# A minibinder against an archaeal Roadblock/LAMTOR2 domain protein

## The target and its site

The target was an archaeal Roadblock/LAMTOR2 domain-containing protein, possibly represented here by just one domain. Its site lay on helical stretches near the two ends of the chain, together with a short acidic loop.

Target sequence: MSEVKEIKKARQNLKKTLRALVESDDNLLGALLVDSRPGMSAGMPLSSYIRDEESKVGPSGGRKDILGGTILEARDKIKRLSDKDRLNLGDLKRSMIEGKNGLSILIPLPEAEAILLIWGGKKTNVGFVYTVLRNLAEKISDLTMKAA

Starting binder, 93 residues: DNEFVKYLLELIIELLLEAARRSANGNDEKAIEYIQVARSFAEKAIEKGATPEQLKEIIEELKEIKEEVKNKKLIEKLEKDIELLEKAVKKLQ

The predicted pose of the binder on its target:
């Protein structure tokens, strides 16, 4: 298979994997993968899957392009709490934000130099979602590197 | 959805193979996790139009894992998943 065809297949499979993740819980609404490499591409959407349904949780009008910078800033601020001179938690594995209307989970993928954000409604089964993430994170990371 | 269903089935098989590896290494709690995720994806595949032939492939993998495992809780989960999928195959035929 040519390199171009392998990259296209990896991009398709990446989106299908994000879809499988979001569809693993009826209350999950979307997933967005962004580039976390420093430079001009920082925060650029790499792949996404967002349910085609109306919800007050998620990017207004499907505007995922505005989230990338915020994701990077949130990662940086949360990472500072993990530093040796603060809480000394070690490398950031994941962070959850729970709000009045729903929740989101931020997962760094350091090998792929990317960040995965998922979000859902308040009834999201967080324990099962973590189980799915543990099983899919390496695959998402591998596909992200192949899709580059 | 046909391409998505095919992909889900690939994911299911990968998860079941990992479950077998974890059980063979004595990590039955992790094997249960993989099987739970595979069941969820199988239910989604059924919803999206998986064929009886596709589901039979998953059933055969589950039966092979069941023959190799000793943990009673894992066996019970495998038996329930097999029963669910066999019922779905009969309904579709």
């Amino acid at each position: 298979m040519s390199e171009v065809k392998e990259i296209k297949k990896a991009r398709q499979n990446l989106k299908k994997t994000l879809r499988a993740l979001v569809e693993s819980d009826d209350n999950l609404l979307g997933a967005l993968l962004v580039d976390s490499r420093p430079g001009m591409s920082a925060g650029m959407p790499l792949s996404s899957y967002i349910r085609d349904e109306e919800s007050k949780v998620g990017p207004s009008g499907g505007r995922k392009d505005i989230l990338g910078g915020t994701i990077l800033e949130a990662r940086d601020k949360i990472k500072r709490l993990s530093d040796k001179d603060r809480l000394n938690l070690g490398d950031l594995k994941r962070s959850m934000i729970e709000g009045k209307n729903g929740l989101s989970i931020l997962i760094p993928l350091p090998e792929a130099e990317a960040i995965l954000l998922i979000w859902g409604g308040k009834k999201t089964n967080v324990g099962f979602v973590y189980t799915v993430l543990r099983n899919l994170a390496e695959k998402i990371s591998d596909l992200t590197m192949k899709a580059a | 959805d046909n391409e998505f269903v095919k992909y889900l089935l690939e994911l299911i098989i990968e998860l079941l193979l990992e479950a077998a590896r974890r059980s063979a290494n004595g990590n039955d709690e992790k094997a249960i996790e993989y099987i739970q995720v595979a069941r969820s994806f199988a239910e989604k595949a059924i919803e999206k139009g998986a064929t009886p032939e596709q589901l039979k492939e998953i059933i055969e993998e589950l039966k092979e894992i069941k023959e190799e495992v000793k943990n009673k809780k894992l066996i019970e989960k495998l038996e329930k998943d097999i029963e669910l999928l066999e019922k779905a195959v009969k309904k579709l035929q």

On the target, the site ran from Asn13 to Ser24, through the loop residues Asp25 and Asp26, and from Phe128 to Leu143. The binder met it mainly with helices 1 and 2. All structures here were modelled, and each verdict came from a predicted interface score, with no affinity measured. Every trial was made on the current lead, the best design up to that point, and compared with it.

## The acidic loop and the helix 1 face

In trial 1, Ser40Arg + Val89Ile was superior by the score and became the current lead. Ser40, on binder helix 2, had only rested against target Phe128. Arginine kept that contact and reached further, packing on target Ser24, hydrogen bonding to its backbone and forming a salt bridge with Asp26. Binder Lys44 also paired with Asp26. Position 89, on helix 4, made no lasting target contact, so arginine was the likelier contributor, though it was not tested alone.

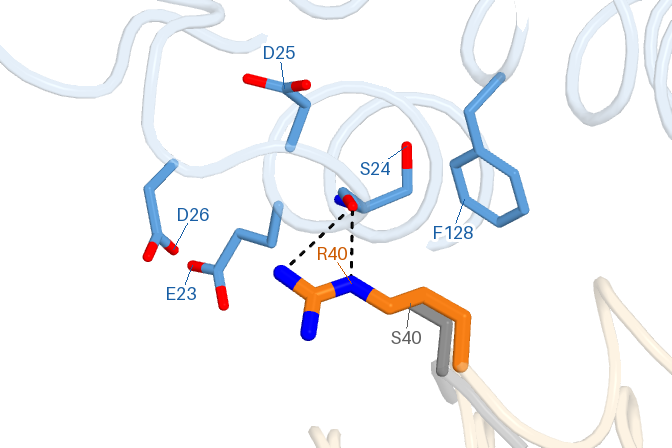
Ser40Arg near target Ser24, Asp26 and Phe128, with the old side chain gray, the new one orange and target residues blue. Each close-up shows one of several predicted models, with close polar atoms joined by dashes; the text counts only contacts that most of the models share.

Trial 2, Asp1Tyr + Tyr7Trp + Lys44Asp, was computed to be unfavorable. The binder's first residue lost its salt bridge to target Arg19. On helix 1, Trp7 kept a hydrogen bond to target Thr17 but lost the one to the Asn13 backbone. Asp44 gave up the pairing with target Asp26 and put a negative charge beside Glu23. Any of these could have contributed.

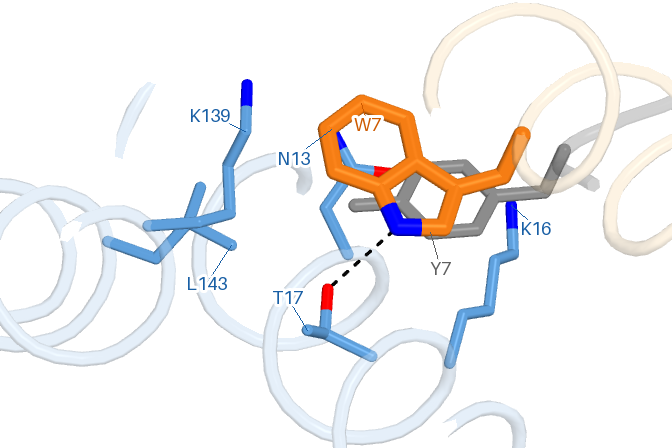
Tyr7Trp beside target Asn13, Lys16, Thr17 and Lys139.

Phe4Leu + Glu14Lys, trial 3, was far inferior by the score, and no reliable complex was predicted. On binder helix 1, Phe4 had lain against target Arg19 and Ala20, while Glu14 had paired with Lys139. Losing a broad ring and reversing a matched charge were both plausible causes.

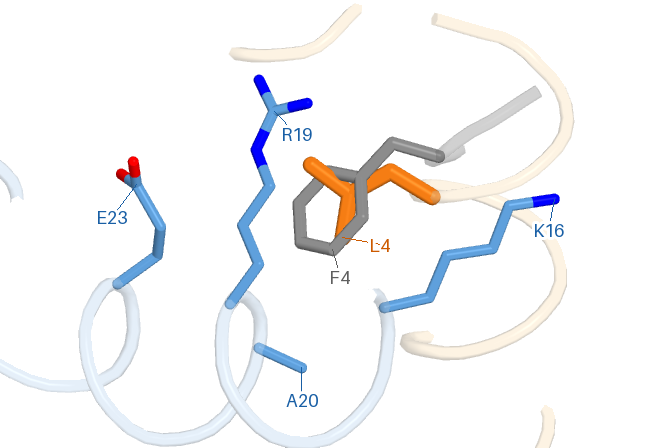
Phe4Leu beside target Lys16, Arg19, Ala20 and Glu23.

## The nonpolar patch and its flanks

Trial 4 combined Leu11Ala + Phe41Leu and was computed to be strongly unfavorable. Binder Leu11 had leaned on target Lys139, and Phe41 had covered Ala20 and Leu136. Both replacements removed nonpolar bulk, and the model could no longer place the binder with confidence.

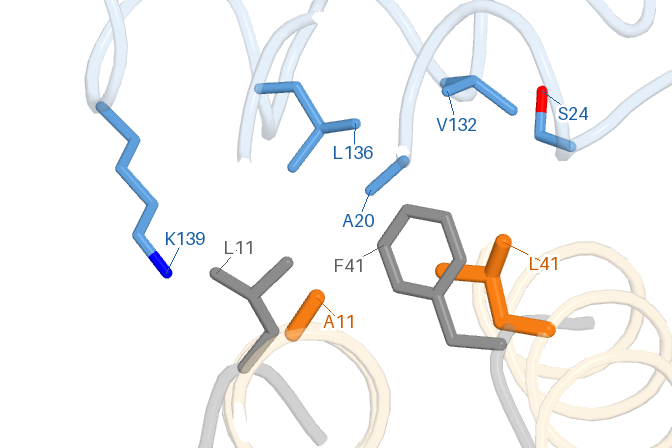
Phe41Leu and Leu11Ala with target Ala20, Val132, Leu136 and Lys139.

The score rated trial 5, Phe4Met + Arg40Phe, far inferior. Binder Met4 still packed on target Arg19 and Ala20 and added Lys16. Phe40 stayed against target Ser24 and Phe128 but could supply neither arginine's hydrogen bond nor its salt bridge. Those losses offered a likely explanation, although methionine may have shared the cost.

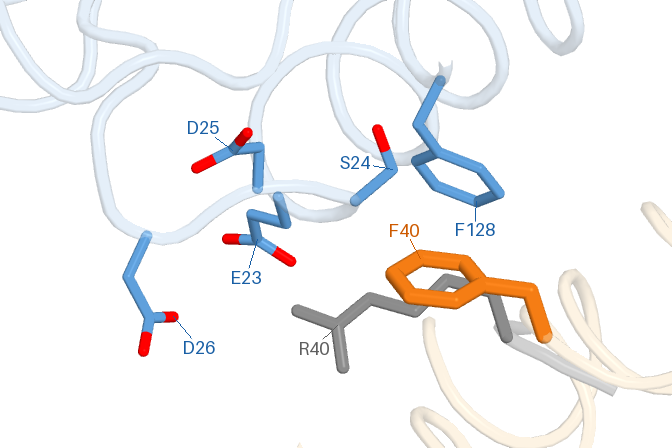
Arg40Phe near target Ser24, Asp26 and Phe128.

Tyr7Trp alone, in trial 6, was computed to be strongly unfavorable. Binder Tyr7 had hydrogen bonded to target Thr17 and the Asn13 backbone. Tryptophan made neither bond here and packed on Lys139 in place of Thr17, suggesting that the larger ring fitted poorly. Why it fared worse alone than with its companions in trial 2 was uncertain, though there the Thr17 bond had survived.

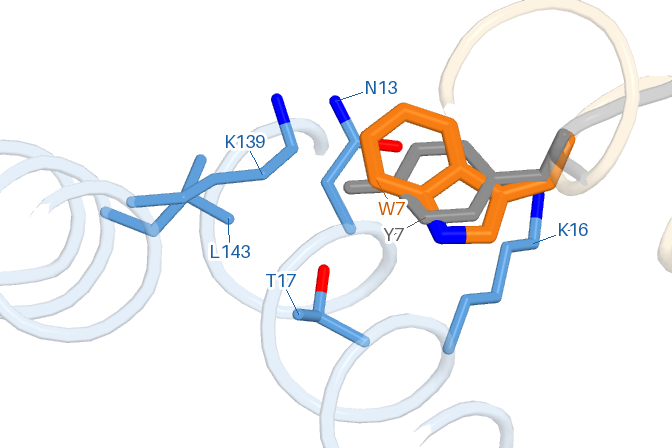
Tyr7Trp among target Asn13, Lys16, Thr17 and Lys139.

In trial 7, Glu33Lys + Phe41Leu + Lys44Phe proved far inferior by the score, leaving no trustworthy binding arrangement. Along binder helix 2, the changes reversed the charge that had paired with target Arg134, shrank the residue over Ala20 and Leu136, and removed a partner for Asp26. Their effects could not be separated.

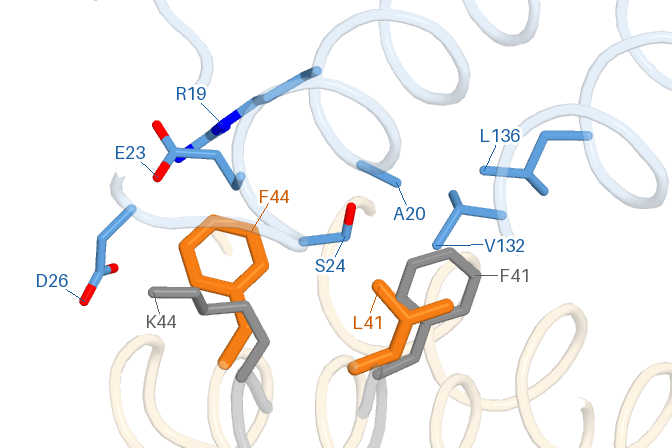
Phe41Leu and Lys44Phe near target Ala20, Glu23, Asp26 and Leu136.

Phe4Tyr + Leu11Phe + Arg40Phe was computed to be strongly unfavorable in trial 8. Binder Tyr4 gained a hydrogen bond to target Glu23, but Phe40 again lacked arginine's polar bonds. Phe11 shifted from target Lys139 onto Leu136, which binder Phe41 stopped touching. The added ring may have crowded the patch.

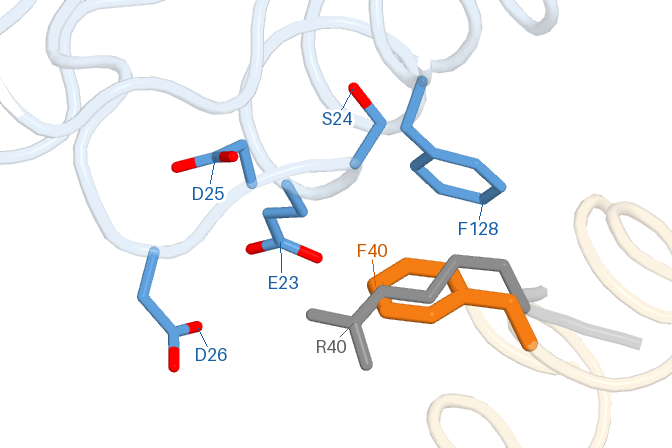
Arg40Phe with target Glu23, Ser24, Asp26 and Phe128.

## Around target Ala20 and Glu23

Trial 9 tested Phe4Tyr alone, and the score was essentially level. The binder's ring packed on target Lys16 and Arg19, and the tyrosine hydrogen bonded to Glu23 and the Ala20 backbone. These bonds may merely have repaid the cost of taking a hydroxyl out of water. The current lead kept Phe4.

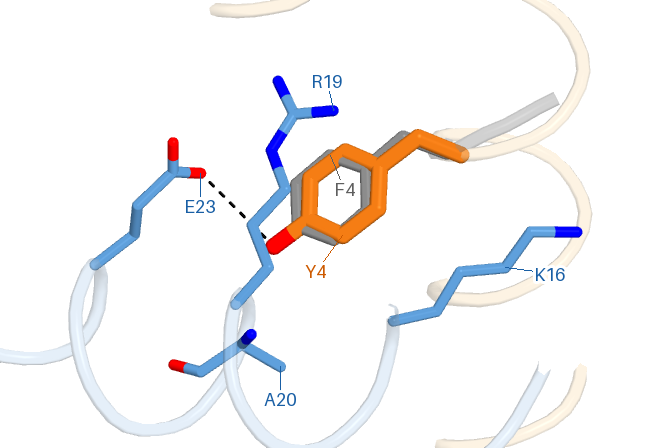
Phe4Tyr beside target Lys16, Arg19, Ala20 and Glu23.

On its own, Phe41Leu was far inferior by the score in trial 10. Where the binder's phenylalanine had spanned target Ala20 and Leu136, leucine only grazed Ala20 and Ser24. Binder Leu11 picked up contact with Leu136 without rescuing the design. The patch apparently needed the ring's reach, and this change could have accounted for much of the loss in trials 4 and 7.

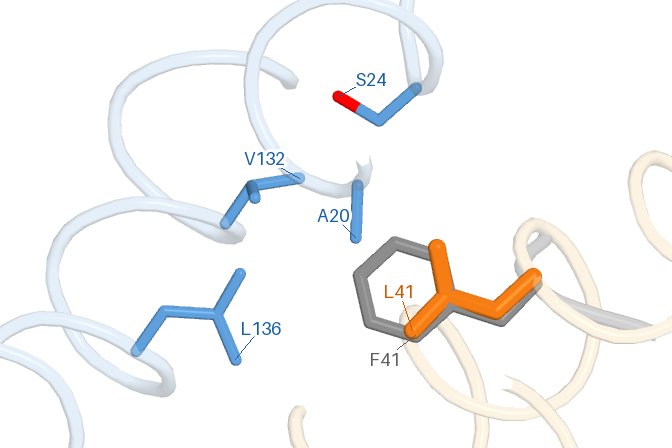
Phe41Leu facing target Ala20, Ser24, Val132 and Leu136.

For trial 11, Phe4Ile + Tyr7Lys was computed to be strongly unfavorable, and the binder's placement became uncertain. Helix 1 lost the rings that had covered the target from Asn13 to Ala20. Lysine also brought a positive charge toward target Lys16, which may have added repulsion.

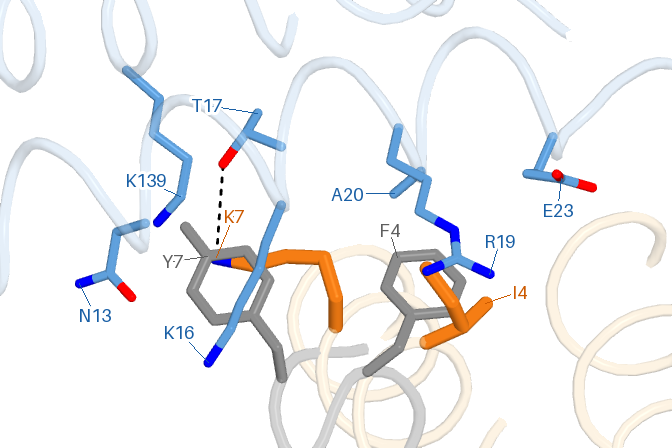
Tyr7Lys and Phe4Ile along target Asn13, Lys16, Thr17, Arg19 and Ala20.

Trial 12, Phe4Tyr + Gln36Ala + Lys48His, was computed to be favorable, and all of its changes entered the current lead. Binder Tyr4 bonded as in trial 9, while position 36 hardly met the target before or after. Lys48, on helix 2, had paired with target Glu23 but sat close to the positive Arg19. Histidine, largely neutral, hydrogen bonded to Glu23 without that repulsion. Since Phe4Tyr alone had been level, the gain probably involved the other changes or the combination.

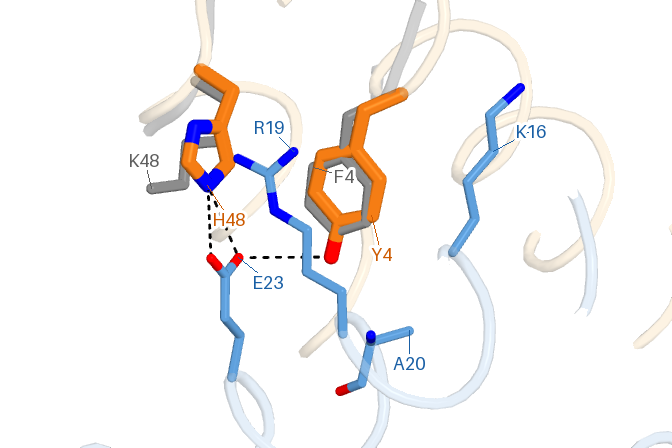
Phe4Tyr and Lys48His near target Arg19, Ala20 and Glu23.

## From target Phe128 to Lys139

Leu11Glu + Arg40Lys was inferior by the score in trial 13, even though binder Glu11 formed a new salt bridge with target Lys139. Lys40 kept arginine's charge and its packing on target Ser24 and Phe128, but lost the hydrogen bond to the Ser24 backbone. That loss, or placing a charge beside the nonpolar patch, may have outweighed the new pairing.

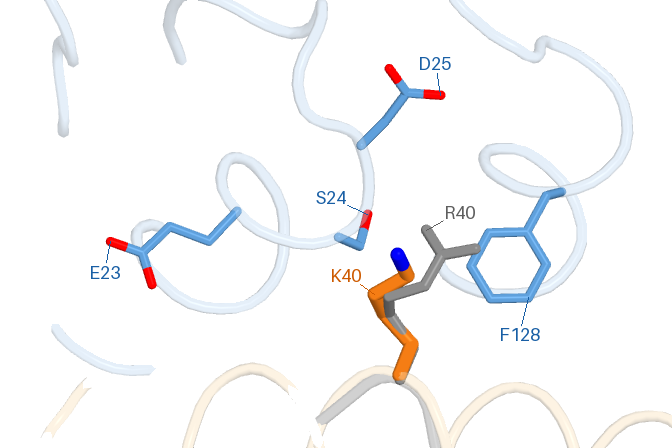
Arg40Lys near target Ser24, Asp25 and Phe128.

With Glu33Asp, trial 14, the score barely moved, and the current lead retained glutamate. The binder's shorter acid still packed on target Thr131 and paired with Arg134, suggesting some tolerance for length here.

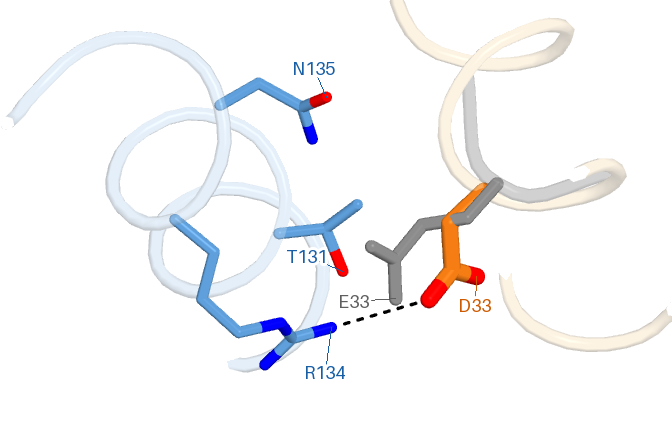
Glu33Asp beside target Thr131, Arg134 and Asn135.

Tyr34Gln was computed to be favorable in trial 15 and was carried forward. On binder helix 2, tyrosine had simply packed against target Asn135, whereas glutamine hydrogen bonded to it. An amide can both donate and accept such bonds, which probably suited this polar spot. Binder Phe41 also gained contact with target Val132, while Tyr4 and Lys44 stopped packing on Glu23.

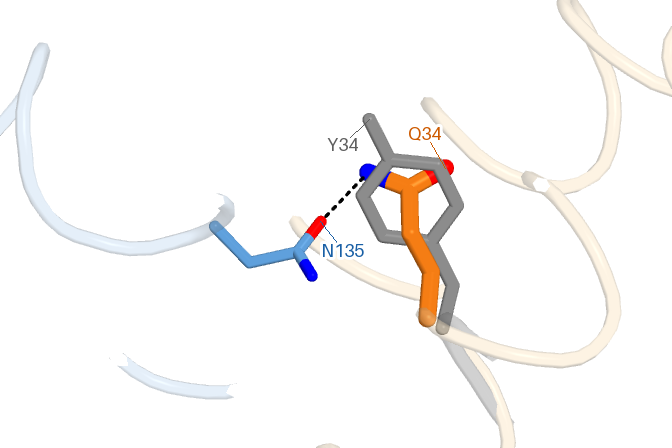
Tyr34Gln next to target Asn135.

## The binder's body and helix 1

In trial 16, Leu9Val + Asp81Leu was superior by the score and became the current lead. Neither binder position, on helices 1 and 4 respectively, touched the target consistently before or after. The contacts did not explain the gain, though an effect on the binder's own fold was possible.

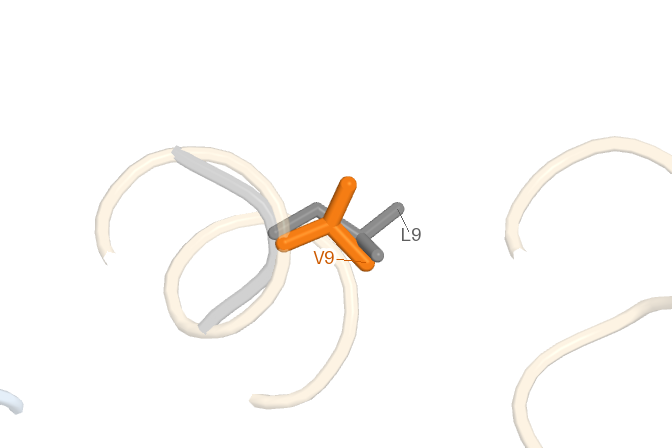
Leu9Val, with no target residue near enough to be drawn.

Trial 17, Asp1Pro + Glu14Lys, was computed to be unfavorable. Binder Pro1 lost the salt bridge to target Arg19, and Lys14 turned attraction to target Lys139 into a meeting of like charges. Binder Glu33 also lost a hydrogen bond to target Asn135. As in trial 3, the charge reversal was a suspect but was not isolated.

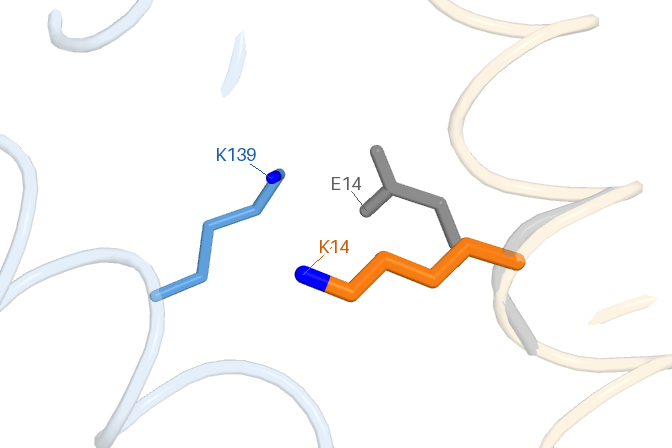
Glu14Lys next to target Lys139.

Tyr7His, trial 18, scored about level and was not adopted. The binder's histidine packed on target Asn13 and Lys16, kept the hydrogen bond to Thr17 and added one to the Asn13 backbone. A compact polar ring seemed to serve here where tryptophan had not.

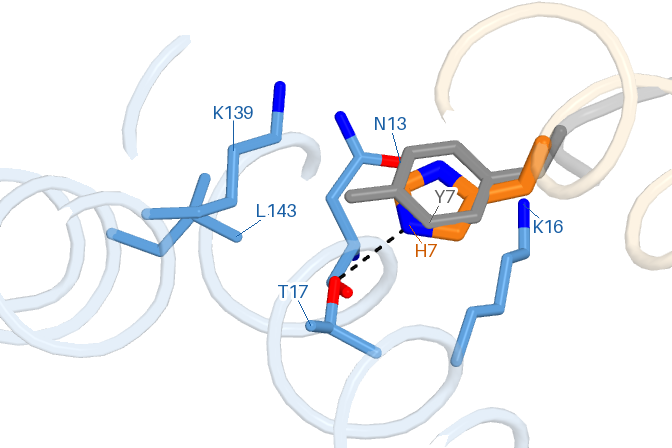
Tyr7His beside target Asn13, Lys16 and Thr17.

## The whole interface

The best design came from trial 16 and carried Phe4Tyr + Leu9Val + Tyr34Gln + Gln36Ala + Ser40Arg + Lys48His + Asp81Leu + Val89Ile. It was far superior to the start by the score, and its interface was predicted with confidence.

Final binder: DNEYVKYLVELIIELLLEAARRSANGNDEKAIEQIAVARRFAEKAIEHGATPEQLKEIIEELKEIKEEVKNKKLIEKLEKLIELLEKAIKKLQ

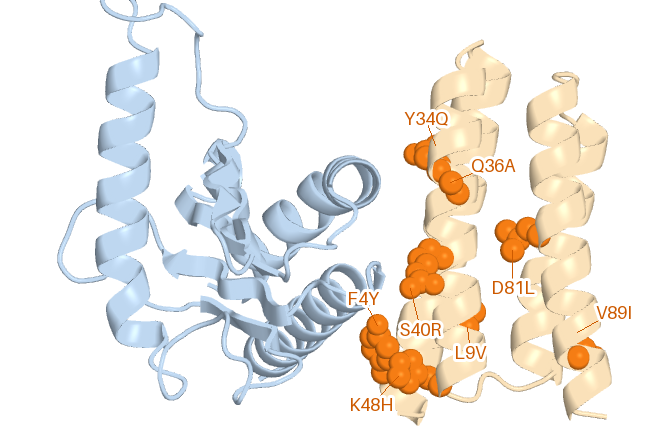
The final complex, with the target pale blue, the binder pale orange and side chains that differ from the start as orange spheres.

The predictions favored a nonpolar center surrounded by matched polar groups. The clearest preferences, each tested alone, were for binder Phe41 over target Ala20, Val132 and Leu136, tyrosine or histidine at binder position 7 by target Thr17, and binder Gln34 facing target Asn135. Phenylalanine and tyrosine served equally at binder position 4, against target Arg19.

On the less direct evidence of combined changes, the predictions also favored binder Leu11 against target Lys139, Arg40 reaching target Ser24 and Asp26, Lys44 near that same aspartate, and His48 by target Glu23. Acids at binder positions 1, 14 and 33 complemented target Arg19, Lys139 and Arg134, respectively. The models argued against shrinking binder Phe41 to leucine or enlarging Tyr7 to tryptophan and, more tentatively, against losing the ring at position 4, replacing Arg40 or setting like charges face to face.